Nanobody design against ribosomal protein eL33

Target, large ribosomal subunit protein eL33 from the TACK group: MSSVGHVAYVVSYRRGSNSQNERYVLLEIEGVRSDSEAARFVGRKVLWKSPNGKLSVRGVIVRVHGCRGRVVARFRKPLPGQAVGTQVTIL

Starting nanobody (VHH): EVQLLESGGGEVQPGGSLRLSCAASGSIADIIIMSWYRQAPGKQREWVSTIVDGSAKYYAESVKGRFTISRDNAKNTLYLQMSSLRAEDTAVYYCARNEVNLDEDDGAQRYWGQGTLVTVKP

Folding the sequences together gives this model.
Amino acid sequence: MSSVGHVAYVVSYRRGSNSQNERYVLLEIEGVRSDSEAARFVGRKVLWKSPNGKLSVRGVIVRVHGCRGRVVARFRKPLPGQAVGTQVTIL
Amino acid sequence: EVQLLESGGGEVQPGGSLRLSCAASGSIADIIIMSWYRQAPGKQREWVSTIVDGSAKYYAESVKGRFTISRDNAKNTLYLQMSSLRAEDTAVYYCARNEVNLDEDDGAQRYWGQGTLVTVKP
């Protein structure tokens, strides 16, 4: 069993009027279906890489969102507008 | 620099209760995530419970309904109220604190305590 983090996908961004809200991203963790399962990932580091591999943005999972196993991650800088549906690695 | 000190461990009969405490030295961070983990002899450390900024509480399925996490912000102290204890709950319990600062390159730091032993006698 690998200790490597699992895959998540970008669901949406937090679009706000200030730059701090733009760093928060809703993620859906592959294979995670409940808030109980998602909670163990809070505090884990995440890595988003652009599809062409040229951009990397780091972040951290900061809370669970809702009851279906989604989480909110805070990234060090806003993800590009095309990030929805793209892959994030949980480290 | 954050220092964490667990206390409240000890021996208890099956079905009994214990309350663990984790006193933290103060630090300022944008987001504070606090957790309990445990490690039984010969096993890997496993997640038990997490509390985020005093609002959201999360539990592993193995302890849900039996354990309650809480935090006293005035005392900067994390608690784990354990009830209906079972032999499989025997472990060293660790508290952990993640501090998330929105302005820093390494915006998450995880700190661990030294652990407190809980023994549930058969």
């Amino acid at each position: 069993m690998s200790s490597v983090g699992h895959v998540a996908y970008v669901v949406s961004y937090r679009r706000g009027s200030n730059s701090q809200n733009e760093r928060y991203v809703l993620l859906e963790i592959e294979g995670v279906r409940s808030d109980s399962e998602a909670a163990r990932f809070v505090g884990r580091k995440v890595l988003w890489k652009s599809p062409n591999g040229k951009l990397s943005v780091r972040g951290v999972i900061v809370r669970v969102h809702g009851c279906r196993g989604r989480v909110v991650a805070r990234f060090r800088k806003p993800l590009p507008g095309q990030a929805v549906g793209t892959q994030v690695t949980i480290l | 620099e954050v220092q964490l000190l667990e206390s409240g461990g000890g021996e208890v009969q099956p079905g009994g209760s214990l309350r663990l405490s984790c006193a933290a030295s103060g630090s300022i961070a944008d987001i504070i995530i606090m957790s309990w983990y445990r490690q039984a002899p010969g096993k890997q450390r496993e997640w038990v419970s997490t509390i985020v900024d005093g609002s959201a509480k999360y539990y592993a399925e193995s302890v849900k309904g039996r354990f309650t996490i809480s935090r006293d912000n005035a005392k900067n102290t994390l608690y784990l109220q354990m009830s209906s204890l079972r032999a499989e709950d025997t472990a060293v319990y660790y508290c952990a604190r993640n501090e998330v600062n929105l302005d820093e390159d390494d915006g998450a730091q995880r700190y661990w305590g030294q652990g407190t032993l809980v023994t549930v006698k058969p």

Residues are numbered sequentially along each chain, not by an antibody scheme. The target site combined nonpolar A39, V42, V60, V62 and V64 with basic R23, R74 and R76. In CDR1, I31 and I33 met target V62, and I33 also met V42. Framework W47 and CDR2's T50 and Y58 covered target A39, V42 and V64 between them, while CDR3 reached target G43, V60 and the three arginines. All structures and effects on binding were computed, not measured. Each trial was compared with its parent, the best design up to then.

Trial 1. I33V+T50W+D105Y ranked lower than the starting design. The variant could not be placed reliably, so its contacts were unknown. Binder I33 and T50 had rested on target V42, where tryptophan may have been too bulky, and tyrosine could not reproduce D105's salt bridge to target R76.

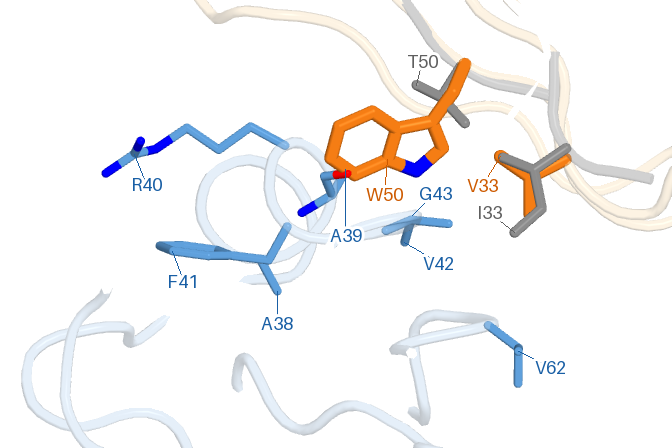
I33V+T50W overlaid on the parent's pose, with old side chains gray, new ones orange and target residues, including A39, V42 and V62, blue. The close-ups each come from a single predicted structure, whose polar contacts are dashed; only those that persist from model to model count as bonds in the text.

Trial 2. V52I+E104S improved the modelled interface and became the parent. In CDR2, the longer I52 settled against target V42, which valine had only grazed, while CDR3's S104 gave up a marginal contact with target R76. The pose shifted too, adding contacts with target D35 and S36 but costing binder Y58 its hydrogen bond to target V64, so the gain had no single clear source.

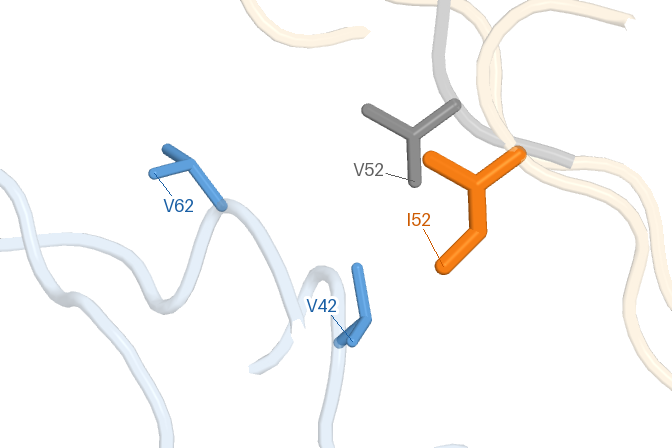
V52I beside target V42 and V62.

Trial 3. I52L+Y58P was predicted to bind worse and gave no dependable pose. Proline removed the aromatic ring that had lain against target D35, A39 and V64, and may have distorted CDR2. The leucine's share could not be separated.

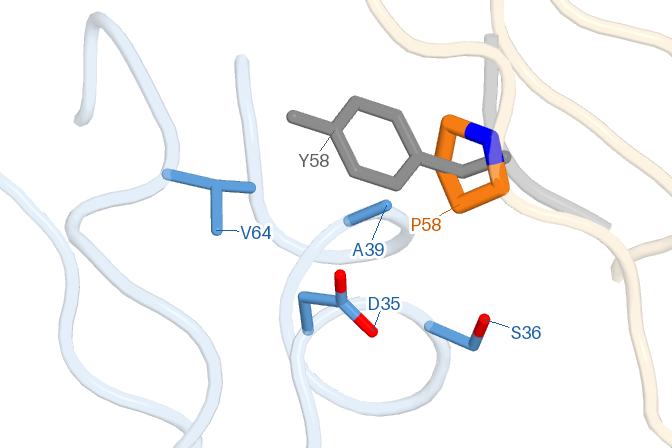
Y58P overlaid on the parent's pose near target D35, A39 and V64.

Trial 4. T50L+Y59Q+N98L left the ranking essentially unchanged and was not kept. Binder L50 gained nonpolar contact with target A39 and V42, but Q59 and L98 lost hydrogen bonds to target S36 and G43, respectively. With other contacts also exchanged, gains and losses may have cancelled.

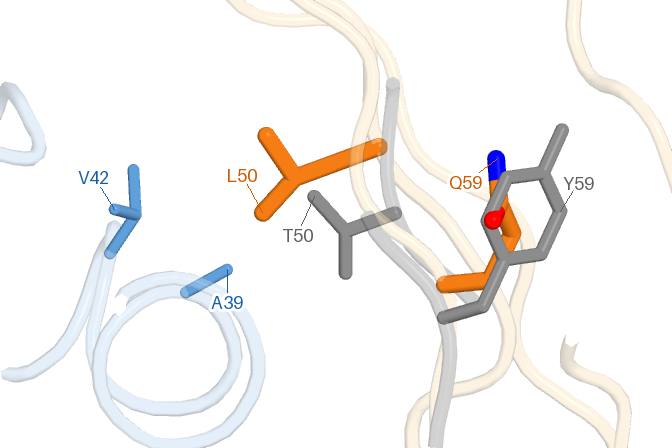
T50L+Y59Q with target A39 and V42.

Trial 5. With K57T+G107F the modelled interaction got stronger, and both mutations were carried forward. CDR3's G107 had scarcely reached target V60, whereas phenylalanine lay against target G59, V60 and R76. Binder position 57 made no lasting contact either way, so the ring was the likelier cause, apparently outweighing two lost polar contacts with target R74.

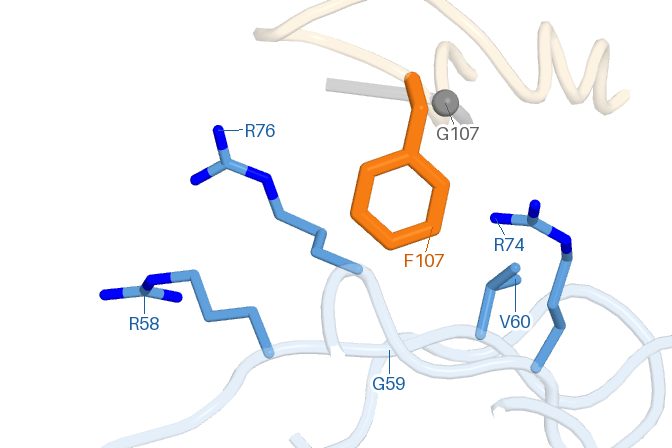
G107F among target G59, V60 and R76.

Trial 6. I33L+V100I+L102D ranked far lower. The replaced binder residues had touched target V42, V60 and R74, respectively. Reshaping two nonpolar contacts at once may have spoiled the fit, but without a trustworthy pose no single mutation could be blamed.

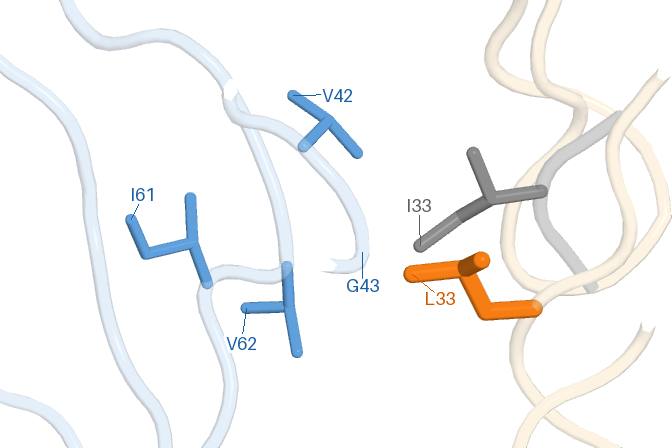
I33L near target V42, G43 and V62.

Trial 7. Y58R+L102R was predicted to bind much worse, and its placement was uncertain. The binder lost the CDR2 ring covering target A39 and V64, and gained a positive charge where leucine had met target R74. Poorer packing and charge repulsion were both plausible.

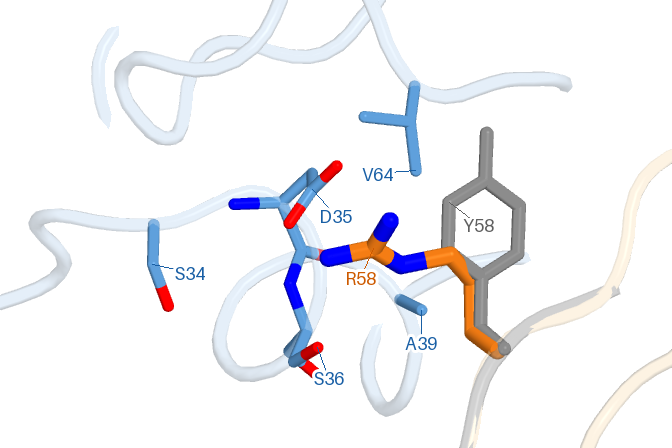
Y58R overlaid on the parent's pose by target D35, A39 and V64.

Trial 8. Y58W+N98H made the modelled interface deteriorate sharply. Binder W58 still met target A39 and V64, though no longer D35, and H98 touched target G43 as asparagine had. These small differences did not explain so large a drop.

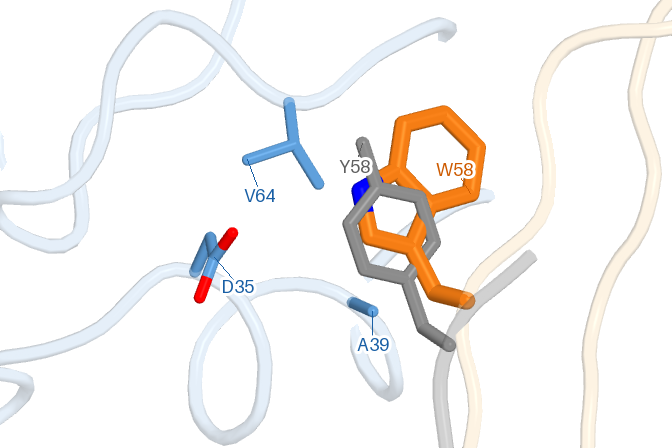
Y58W with target D35, A39 and V64.

Trial 9. N98F+L102D+R110D, all in CDR3, ranked higher and became the parent. Where leucine had simply leaned on target R74, D102 formed salt bridges with both R23 and R74, a likely benefit of matching their charge. Binder F98 stayed on target G43, D110 brushed target K45, and the backbone of S104 gained a hydrogen bond to target R76. L102D had also been present in trial 6, which suggested that its companions caused that decline.

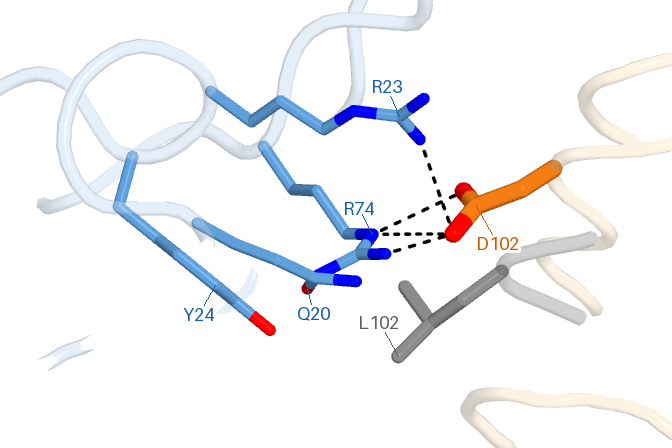
L102D near target R23, Y24 and R74.

Trial 10. D102W+F107P ranked far below the parent, and no reliable pose emerged. The pair removed both the carboxylate that bridged target R23 and R74 and the ring that covered target R58, G59, F75 and R76. Proline may also have altered CDR3's shape.

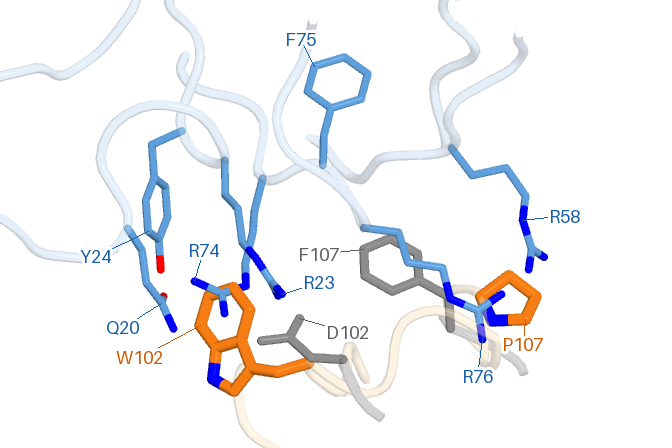
D102W+F107P overlaid on the parent's pose, with target R23, R58, R74 and R76.

Trial 11. S55G+D106N was predicted to bind better and was adopted. Neither position, in CDR2 and CDR3 respectively, held a stable target contact before or after. Binder Y58 replaced I52 against target V42, but the contacts offered no clear explanation; an indirect effect on loop shape was possible.

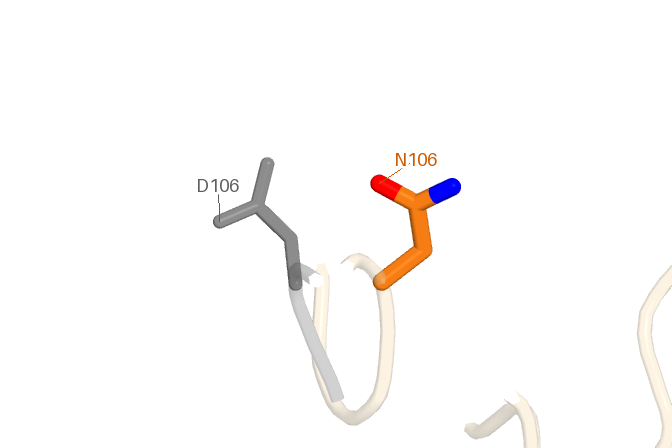
D106N, with no target residue near enough to be drawn.

Trial 12. With I52V+D102W the modelled interaction became much weaker. Binder W102 lay against target R74 but formed neither salt bridge, and the shorter V52 left target R63 and only skimmed V42. Binder I33, T50 and F98 each lost a contact too, suggesting that nonpolar packing suffered along with charge pairing.

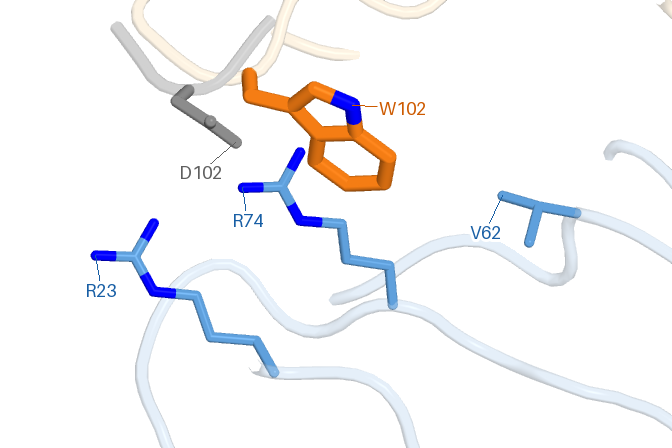
D102W beside target R23, V62 and R74.

Trial 13. V100I+D102L ranked lower. Binder I100 met target V60 as valine had, while L102 exchanged two salt bridges for simple contact with target R74. The missing charge was the likelier cause, despite a new salt bridge between binder D105 and target R76.

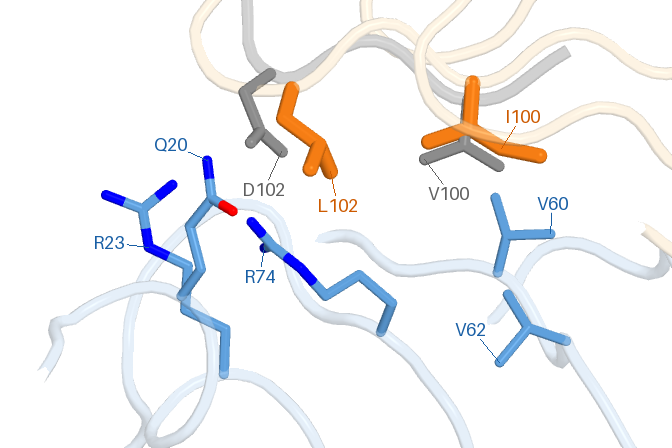
V100I+D102L with target R23, V60 and R74.

Trial 14. The modelled interface deteriorated with Y58W+F107D. Binder W58 reached target R63 but lost tyrosine's contact with V42 and its hydrogen bond to the V64 backbone. Binder D107 paired with target R76 at the expense of the ring's broad packing, and D110 lost a salt bridge to target K45. One new charge pair apparently could not repay these losses.

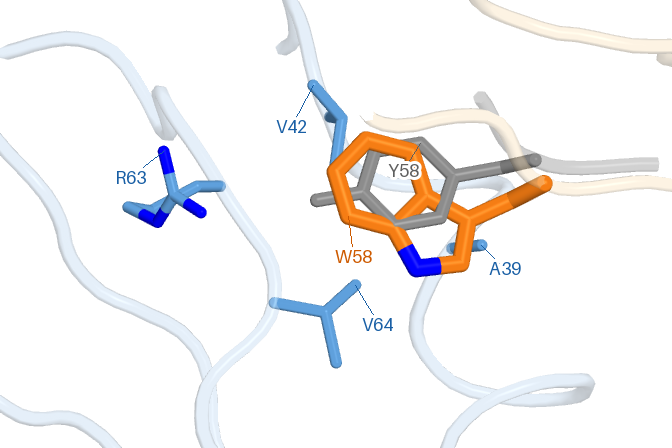
Y58W among target A39, V42, R63 and V64.

Trial 15. S104I+D110T weakened the modelled interaction. Binder I104 kept the hydrogen bond to target R76, which came from its backbone. Neutral T110 could not keep the salt bridge to target K45 and hardly reached it, making that mutation the more probable cause.

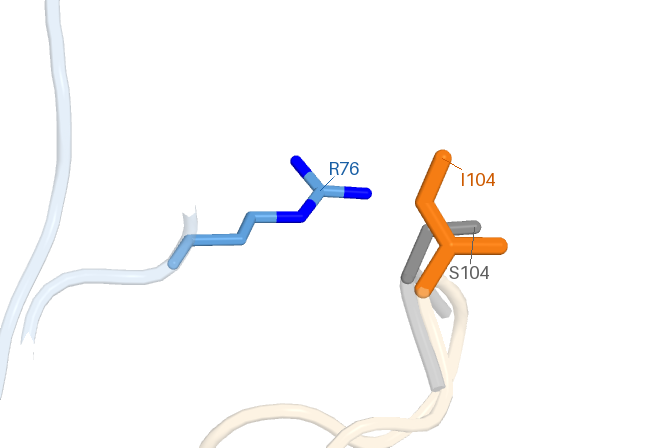
S104I beside target R76.

Trial 16. I33W+A108W was predicted to bind far worse. In CDR3, W108 added contacts with target R58 and L91 and a hydrogen bond to the G59 backbone. In CDR1, however, W33 traded target V42 and V62 for V60, while binder I31, T50 and F98 each lost a contact. The large rings probably disturbed the close fit over the valines.

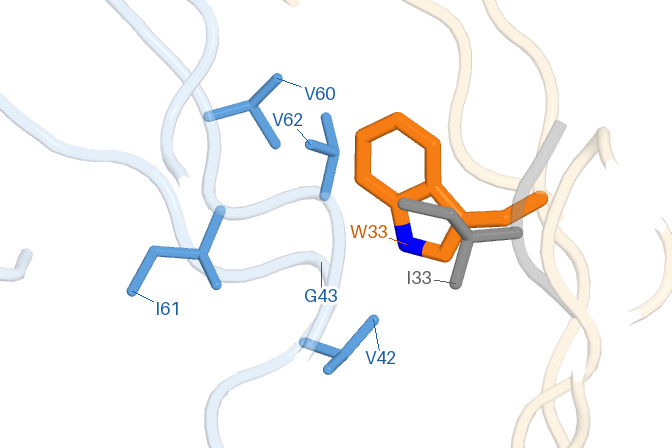
I33W near target V42, G43, V60 and V62.

The best design came from trial 11 and ranked far higher than the start. It carried V52I+S55G+K57T+N98F+L102D+E104S+D106N+G107F+R110D.

Final nanobody: EVQLLESGGGEVQPGGSLRLSCAASGSIADIIIMSWYRQAPGKQREWVSTIIDGGATYYAESVKGRFTISRDNAKNTLYLQMSSLRAEDTAVYYCARFEVNDDSDNFAQDYWGQGTLVTVKP

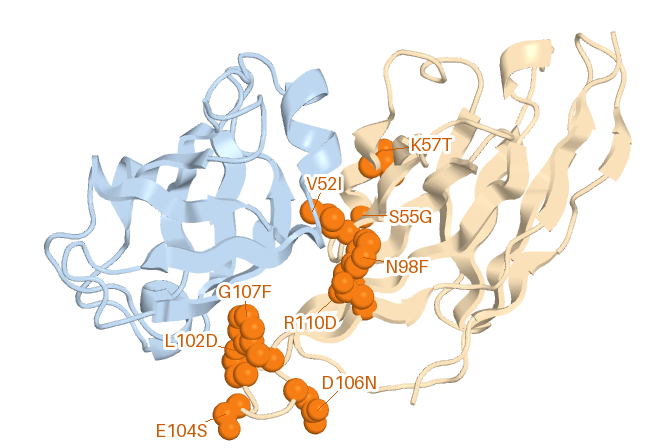
The final complex, with the target pale blue, the binder pale orange and side chains that differ from the start as orange spheres.

The predictions favored a snug nonpolar surface over target A39, V42, G43, V60, V62 and V64. Binder I31, I33, T50 and V100 supplied modest, branched side chains there, alongside F98 on target G43 and I52 on target R63. Tyrosine suited binder position 58, offering both a ring and a hydrogen bond to the target V64 backbone. In CDR3, the preferred pattern was an acid at 102 for target R23 and R74, another at 110 for target K45, and an aromatic ring at 107 against target G59, F75 and R76.

The predictions disfavored tryptophan at binder position 33 or 50, loss of either acid, and replacement of F107, even by a residue that formed a salt bridge. Every variant that altered binder I33, Y58 or V100 also ranked lower. Because mutations always came in groups, these preferences remain inferences, but together they favored keeping the close fit on the target's valines and the acids on R23, R74 and K45, while avoiding bulk that displaced existing contacts.